# Tuning an antibody Fv against an acyl carrier protein

The target is an acyl carrier protein from Gammaproteobacteria: MSQLRVSEDSITQFVLEKLAIRTAIPLKDLTEDTLFSDIGVDSLKAVLICGYLEDEYELEIDPSLMFKHQSAKQVAKALIELMQGDGK

The starting binder is an antibody Fv: VH: EVKLVESGGGLVKPGGSLKLSCAASGFSLSKFKMSWVRQTPEKRLEWVVSIRSRGATDYLDSVKGRFTVSRDNARNILYLQMTSLRSEDTAMYFCARLVSFPLEGTDVGTVWGAGTSVTVSS VL: DVLMTQTPLSLPVSLGDQASISCRSSQTLLNRNGKNRLDWFLQKPGQSPKLLIYKASNRYSGVPDRFSGSGSGTDFTLKISRVEAEDLGVYYCFQSLQPPLTFGGGTKLEIK

In silico complex, binder last:
């Protein structure tokens, strides 16, 4: 494969894949706008998903991220902002 | 652009002290894990220390207790305070942001400075 | 500690040849996402190291497609499909799975 790029879409897809695993909901039944509260994402699942994100994207993520943001798309946007830092 | 500039290296006797500085521009140090990596005269690369965005640190065992990493977020400077220096600490010291993923449309990624030389000799 | 062993230490090649560099780790470099925390750097003479390959097989931004990485777990390979003069330098593998972060001993690529 040529170069892989990290994007809002690729982060969204990663979160959806981890949600599907941790909630046992098929990936086809999840969307970028699916609310975490609607699919049984509790604080333990949120911490686990934050850990996967830290490992994948080489970030330090405040565990509150998954509580401040309600969907995979919102989490992906927040991570893009963290990755950019203040170097706009 | 994104840049790291080290300074503060020099010649010092064993047991002495030096404080290295790394000035960052184009990004905020407080948002990233930052590292010091040294290259010995034999061209071996050794990771020395990392400081995480929230302040937690990890040190190479051989420098633990002698070296202290810190940063001044307002001035955007990373420091390495070195004490009880030994001849085996002789190296080129690099400041580095070791983030490896390329983010579309940004300059987020790996950054190394040019290094500052530390020589410890009696 | 994770020991990183590179072979060969020196690799003389002719321009246009394929080059292959091996890196072995004393422990698996797979993280819990199934990604290998293994990077490859090139240090050209008089320069600081530059990232070539991250997570074993992904080319970093701006790296020519003649560079490729492969392997998983403990055994990794960097290949250069057609060596060019600008590829001279020392290649290092690097693990970022756990502290202490460790580099391989380096492989010097030399043009004959």
């Amino acid at each position: 494969m040529s170069q892989l790029r990290v994007s809002e879409d690729s982060i969204t897809q990663f979160v959806l894949e981890k949600l599907a695993i941790r909630t046992a909901i098929p990936l086809k039944d999840l969307t970028e706008d699916t609310l975490f509260s609607d699919i049984g994402v509790d604080s333990l699942k949120a911490v686990l998903i934050c850990g996967y994100l830290e490992d994948e994207y080489e970030l330090e993520i405040d565990p509150s991220l998954m509580f401040k943001h309600q969907s995979a798309k919102q989490v992906a946007k927040a991570l893009i902002e963290l990755m950019q830092g203040d170097g706009k | 652009e994104v840049k790291l500039v080290e300074s503060g290296g020099g010649l010092v006797k064993p047991g002495g002290s030096l404080k290295l500085s790394c000035a960052a521009s184009g990004f905020s140090l407080s948002k990233f894990k930052m590292s010091w990596v040294r290259q010995t005269p034999e061209k071996r690369l050794e990771w020395v220390v990392s400081i995480r965005s929230r302040g937690a640190t990890d040190y190479l065992d051989s420098v633990k207790g002698r070296f202290t990493v810190s940063r001044d977020n307002a001035r955007n400077i990373l420091y390495l305070q070195m004490t009880s220096l030994r001849s085996e600490d002789t190296a080129m010291y690099f400041c580095a942001r070791l983030v490896s993923f390329p983010l579309e449309g940004t300059d987020v990624g790996t950054v190394w400075g040019a290094g500052t030389s530390v020589t410890v000799s009696s | 500690d994770v020991l990183m062993t590179q072979t060969p230490l020196s690799l003389p090649v002719s321009l246009g040849d394929q080059a292959s560099i091996s890196c072995r780790s004393s422990q698996t470099l797979l993280n819990r996402n199934g990604k290998n925390r293994l990077d490859w750097f090139l240090q050209k003479p008089g320069q600081s190291p530059k990232l070539l390959i991250y997570k074993a097989s992904n080319r970093y931004s701006g790296v020519p497609d003649r560079f490729s990485g492969s392997g998983s777990g403990t055994d990794f390979t960097l290949k250069i499909s057609r060596v060019e003069a600008e590829d001279l330098g020392v290649y290092y593998c690097f693990q970022s799975l756990q502290p202490p972060l460790t580099f391989g001993g380096g492989t010097k690529l030399e043009i004959k």

Binder residues carry the prefix H: for the heavy chain or L: for the light chain, and residues without a prefix belong to the target. Numbering runs sequentially along each chain and follows no antibody scheme. All structures and binding outcomes here are computed, and none has been measured.

## The site

The site combines an acidic stretch (Asp55, Glu56, Glu58 and Glu60), the N-terminal segment, and a hydrophobic patch made of Val6, Tyr57, Ile80 and Met83. In the starting model, CDR-H3 covers the patch and pairs its backbone with that of Val6. CDR-H2 meets Glu60, while CDR-L1 lies along the helix bearing Tyr52, Asp55 and Glu56.

Each step tests a mutation against the parent sequence, meaning the best design up to that point.

## Step 1: H: lysine 31 to arginine

If you change H: lysine 31 to arginine, predicted binding goes up. Both side chains rest against Gly85 in the target's C-terminal tail, so the contacts do not explain the gain. Arginine keeps the positive charge but spreads it over a broad, flat group, which may suit the exposed tail. H:Arg31 joins the parent sequence.

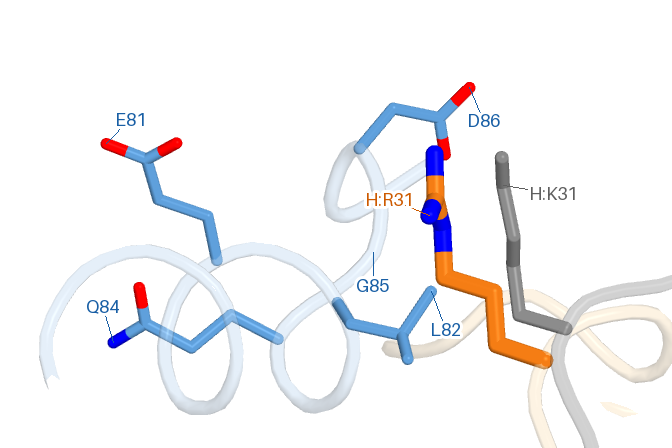
H: lysine 31 to arginine near Leu82, Gly85 and Asp86, with the old side chain in gray, the new one in orange and target residues in blue. Here and below, any dashes link polar atoms that lie close in one sampled model; the discussion ignores those that don't recur across predictions.

## Step 2: H: leucine 98 to phenylalanine

Carrying phenylalanine in place of H: leucine 98, the Fv is predicted to bind more weakly than its parent. Either residue only grazes Glu58 from the base of CDR-H3, but nearby H:Phe101 loses its contact with that glutamate. The larger ring may be nudging the loop out of position. Leucine stays.

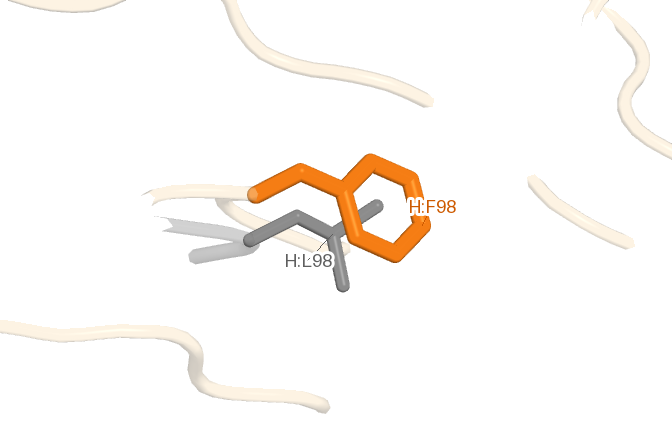
H: leucine 98 to phenylalanine, with no target residue near enough to draw.

## Step 3: L: asparagine 33 to tyrosine

In the model, L: asparagine 33 to tyrosine appears to compromise binding. This CDR-L1 asparagine sits against Phe14 and Tyr52 and hydrogen-bonds to the Tyr52 backbone. Tyrosine gives up that bond and Phe14, lying instead along Gly51, Tyr52 and Asp55.

Its neighbors form new polar contacts with Asp55, but L:Arg32 loses its bond to the Gly51 backbone and H:Arg54 lets go of Glu60. The bulky ring seems to shift the whole fit, and the mutation is dropped.

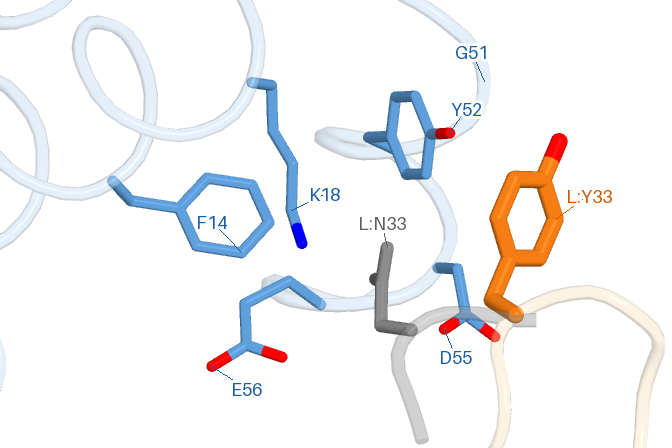
L: asparagine 33 to tyrosine, shown with Phe14, Gly51, Tyr52 and Asp55.

## Step 4: L: asparagine 33 to serine

Changing L: asparagine 33 to serine lowers the predicted affinity sharply. The model cannot place the binder reliably, so there are no new contacts to read. Serine is polar too, but it may be too short to reach both Phe14 and the Tyr52 backbone. Asparagine is retained.

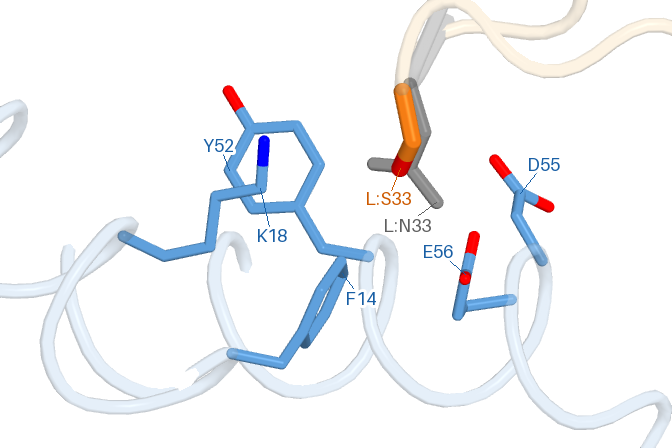
L: asparagine 33 to serine, shown with Phe14, Tyr52 and Glu56.

## Step 5: H: leucine 103 to tyrosine

When H: leucine 103 to tyrosine is modeled, the complex is about as stable as before. Both side chains cover Val6, Ile80 and Met83, so the patch seems to accept an aliphatic or an aromatic partner. Elsewhere, gains and losses may cancel: H:Arg31 finds a salt bridge with Asp86 and H:Ser53 settles against Glu60, while H:Phe32 leaves Met83 and H:Arg54 leaves Glu60. The parent keeps leucine.

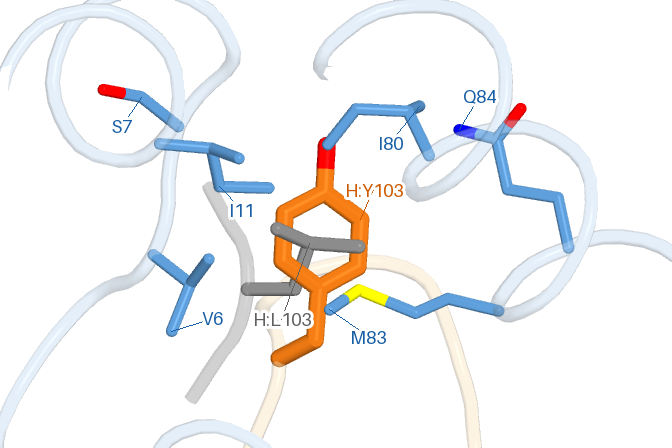
H: leucine 103 to tyrosine beside Val6, Ile80 and Met83.

## Step 6: H: proline 102 to isoleucine

Once H: proline 102 becomes isoleucine, the predicted interaction persists essentially unaltered. The backbone hydrogen bond with Val6 survives, and neighboring H:Leu103 picks up Gln84. The loop evidently does not need proline's ring to make this pairing, but isoleucine adds no contact of its own and is not adopted.

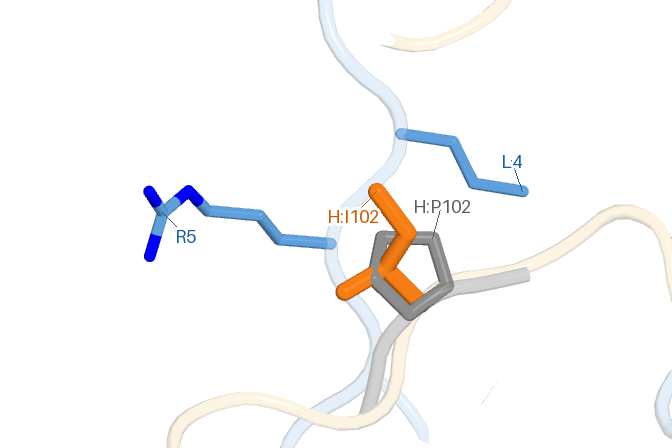
H: proline 102 to isoleucine near Leu4 and Arg5.

## Step 7: H: proline 102 to glutamate

If you change H: proline 102 to glutamate, computed binding goes up. Glutamate preserves the backbone bond with Val6 and also lies against Arg5, a contact neither proline nor isoleucine makes. Opposite charges plausibly help, although no salt bridge is modeled.

The gain comes even though H:Phe32 and H:Val108 lose touch with Met83 and H:Ser100 loses its side-chain bond to Glu58. H:Glu102 is carried forward.

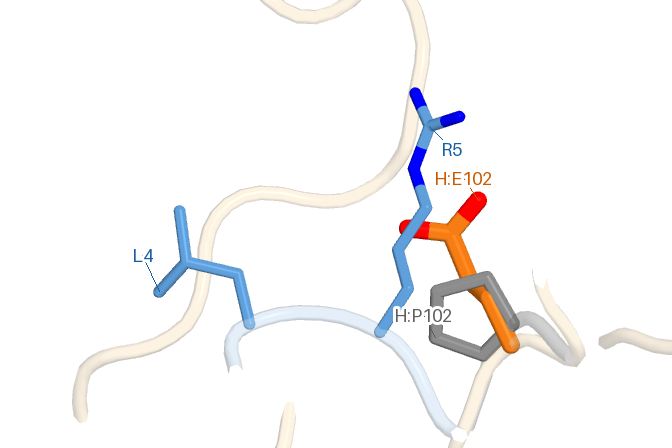
H: proline 102 to glutamate near Leu4 and Arg5.

## Step 8: H: arginine 52 to lysine

With H: arginine 52 changed to lysine, the Fv is expected to bind much like its parent. Both residues lie against Glu60 from CDR-H2, and either long, positive side chain seems adequate there. Arginine remains.

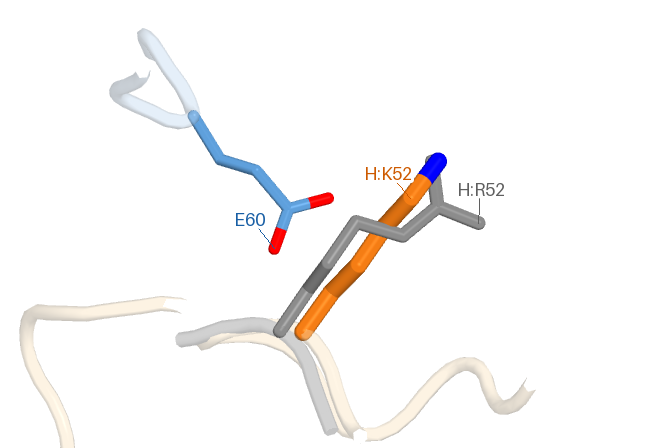
H: arginine 52 to lysine next to Glu60.

## Step 9: L: lysine 35 to arginine

According to the prediction, L: lysine 35 to arginine appears to boost binding. Both residues touch Glu56 and form a salt bridge with it, and on the heavy chain H:Phe32 regains Met83. Arginine's guanidinium group can meet a carboxylate with better hydrogen-bond geometry, which might explain the gain, though the local contacts look alike. L:Arg35 enters the parent sequence.

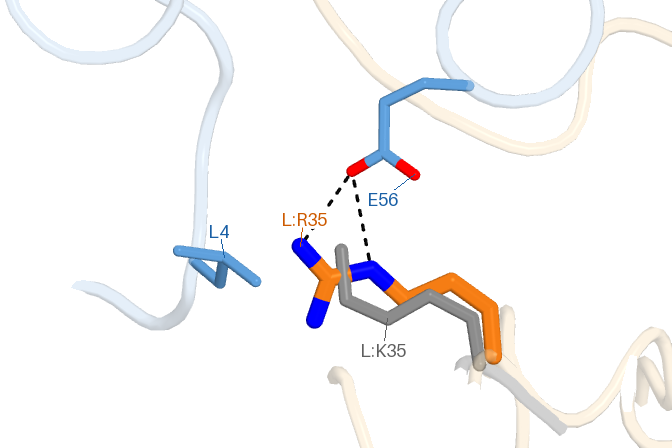
L: lysine 35 to arginine, shown with Leu4 and Glu56.

## Step 10: L: asparagine 33 to leucine

Replacing L: asparagine 33 with leucine decreases the predicted affinity. In the current parent, asparagine hydrogen-bonds to Glu56 as well as to the Tyr52 backbone. Leucine is similar in size and touches Phe14, Tyr52, Asp55 and Glu56, but it can make neither bond.

L:Arg32 and L:Arg35 also lose some packing, and a new salt bridge from L:Lys55 to Glu58 does not make up the difference. Filling the space is apparently not enough, so asparagine stays.

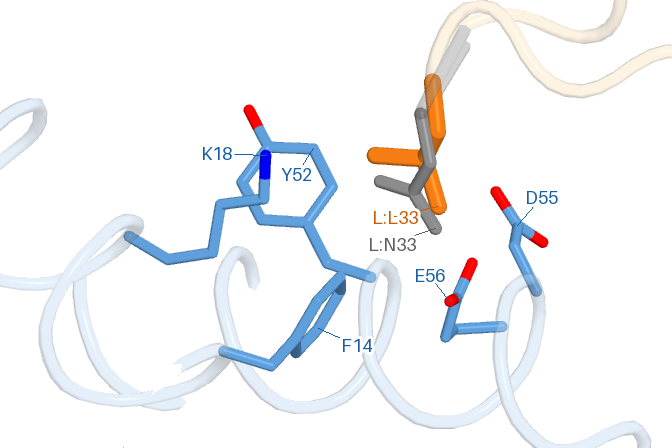
L: asparagine 33 to leucine among Phe14, Tyr52, Asp55 and Glu56.

## Step 11: H: phenylalanine 27 to serine

When H: phenylalanine 27 to serine is modeled, the complex is stabilized. Neither residue makes lasting contact with the target, so the interface offers no direct explanation. Phenylalanine here commonly supports the shape of CDR-H1, and removing it may let the loop settle differently. H:Ser27 is kept.

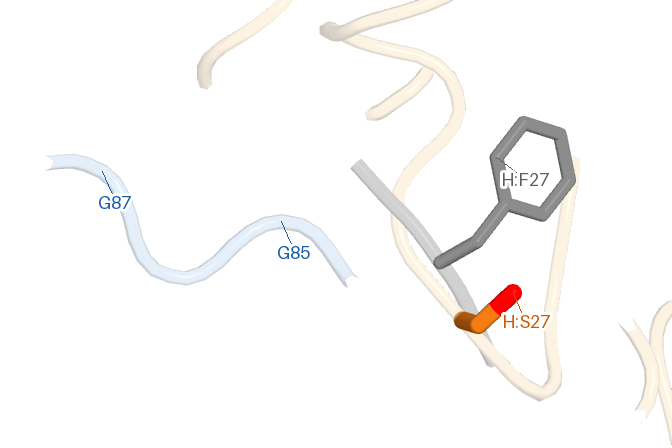
H: phenylalanine 27 to serine, shown with Gly85 and Gly87.

## Step 12: L: serine 57 to valine

Once L: serine 57 becomes valine, the computed interaction stays much the same. Serine only brushes Met1, and valine has no consistent partner. This CDR-L2 position seems too peripheral for the swap to matter, and the parent is unchanged.

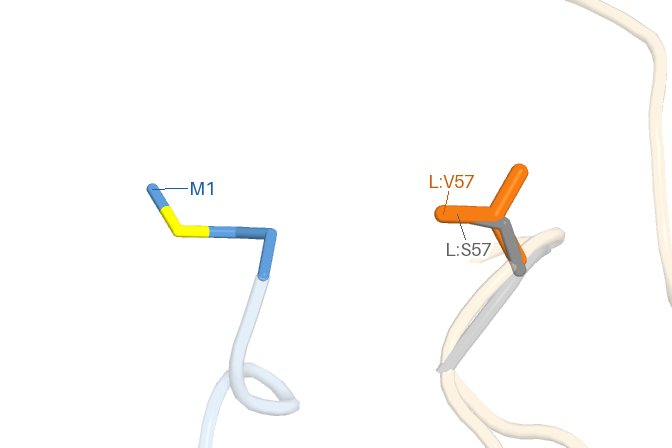
L: serine 57 to valine near Met1.

## Step 13: H: arginine 54 to asparagine

If you change H: arginine 54 to asparagine, predicted binding goes down. Asparagine still touches Glu60, but the hydrogen bond from the binder's backbone to that residue disappears. The same bond is lost in step 5 without a net penalty, so removing a positive charge near Glu60 and Asp62 may also matter. Arginine stays.

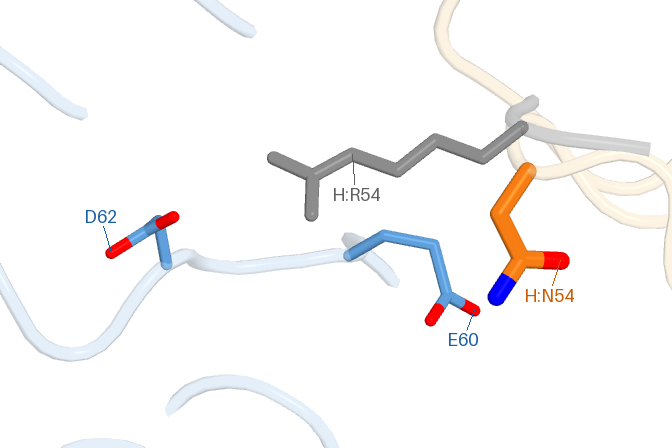
H: arginine 54 to asparagine near Glu60 and Asp62.

## Step 14: L: asparagine 33 to aspartate

Carrying aspartate in place of L: asparagine 33, the Fv is predicted to be a much weaker binder. The shape hardly changes, but a hydrogen-bond donor becomes a negative charge close to Glu56, and asparagine's contacts vanish. L:Arg32 also leaves Gly51 and H:Phe101 leaves Glu58, although H:Val108 gains Gln84.

Repulsion probably adds to the cost of the lost bonds. Together, the variants at this position suggest that it needs a neutral donor of asparagine's reach. The mutation is discarded.

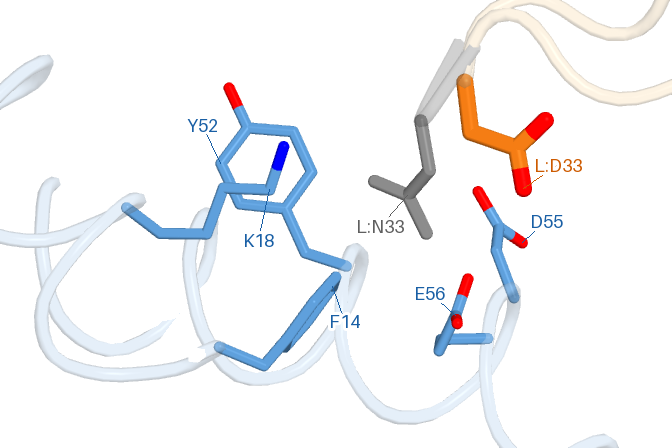
L: asparagine 33 to aspartate, shown with Phe14, Tyr52, Asp55 and Glu56.

## Step 15: H: phenylalanine 101 to tyrosine

In the calculation, H: phenylalanine 101 to tyrosine appears to weaken binding. The ring keeps its contacts with Val6, Tyr57, Glu58 and Met83 and even adds a hydrogen bond to the Tyr57 backbone, so the contacts alone do not explain the loss. Burying a hydroxyl in this largely nonpolar spot may cost more than the bond repays. Phenylalanine is retained.

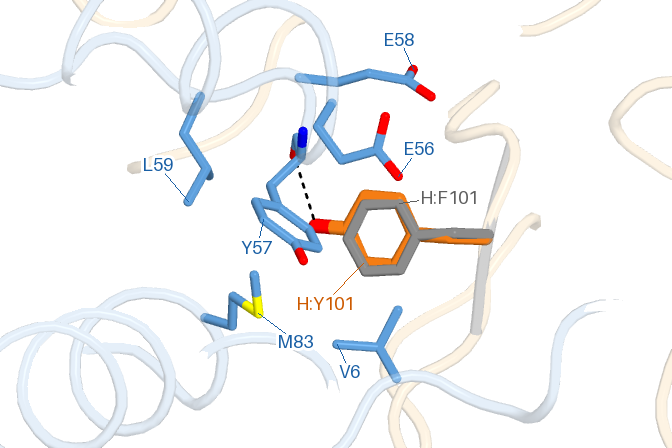
H: phenylalanine 101 to tyrosine among Val6, Tyr57, Glu58 and Met83.

## The resulting design

The best design is the parent sequence established in step 11: VH: EVKLVESGGGLVKPGGSLKLSCAASGSSLSRFKMSWVRQTPEKRLEWVVSIRSRGATDYLDSVKGRFTVSRDNARNILYLQMTSLRSEDTAMYFCARLVSFELEGTDVGTVWGAGTSVTVSS VL: DVLMTQTPLSLPVSLGDQASISCRSSQTLLNRNGRNRLDWFLQKPGQSPKLLIYKASNRYSGVPDRFSGSGSGTDFTLKISRVEAEDLGVYYCFQSLQPPLTFGGGTKLEIK

It carries H: lysine 31 to arginine, H: proline 102 to glutamate, L: lysine 35 to arginine and H: phenylalanine 27 to serine. It is predicted to bind far better than the starting Fv, and its interface is modeled with confidence.

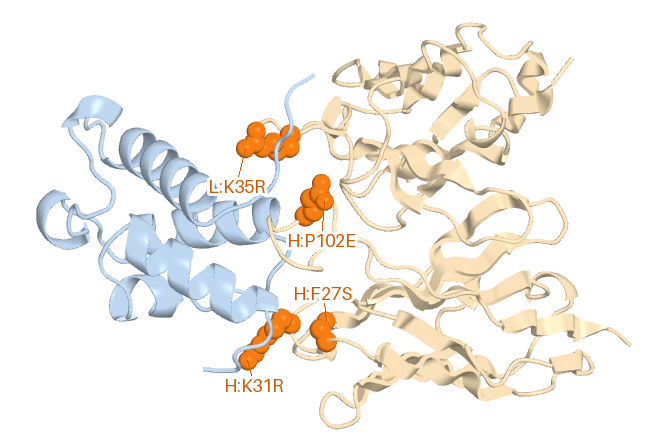
The whole final complex, with the target in pale blue, the binder in pale orange and the side chains that differ from the start as orange spheres.

## What this target wants from a binder

On the hydrophobic patch, the predictions favor phenylalanine at H:101 and a sizable side chain at H:103, where leucine and tyrosine do about equally well. Beside them, H:102 and H:104 pair their backbone with Val6, and glutamate is preferred at H:102, next to Arg5.

Along the acidic stretch, the favored models supply positive charges and hydrogen-bond donors. L:Arg32 meets Asp55, L:Arg35 meets Glu56 and L:Arg37 meets Glu58. Glu60 is held by H:Ser53 and H:Arg54, with either arginine or lysine at H:52. L:33 is the most demanding position tested, favoring asparagine against Phe14, Tyr52 and Glu56. Toward the target's tail, arginine at H:31 and serine at H:27 are preferred, for less clear reasons.

The predictions argue against tyrosine or leucine at L:33, and especially against serine or aspartate there. They also disfavor an aromatic ring at H:98, a hydroxyl on the H:101 ring, and trading H:Arg54 for neutral asparagine.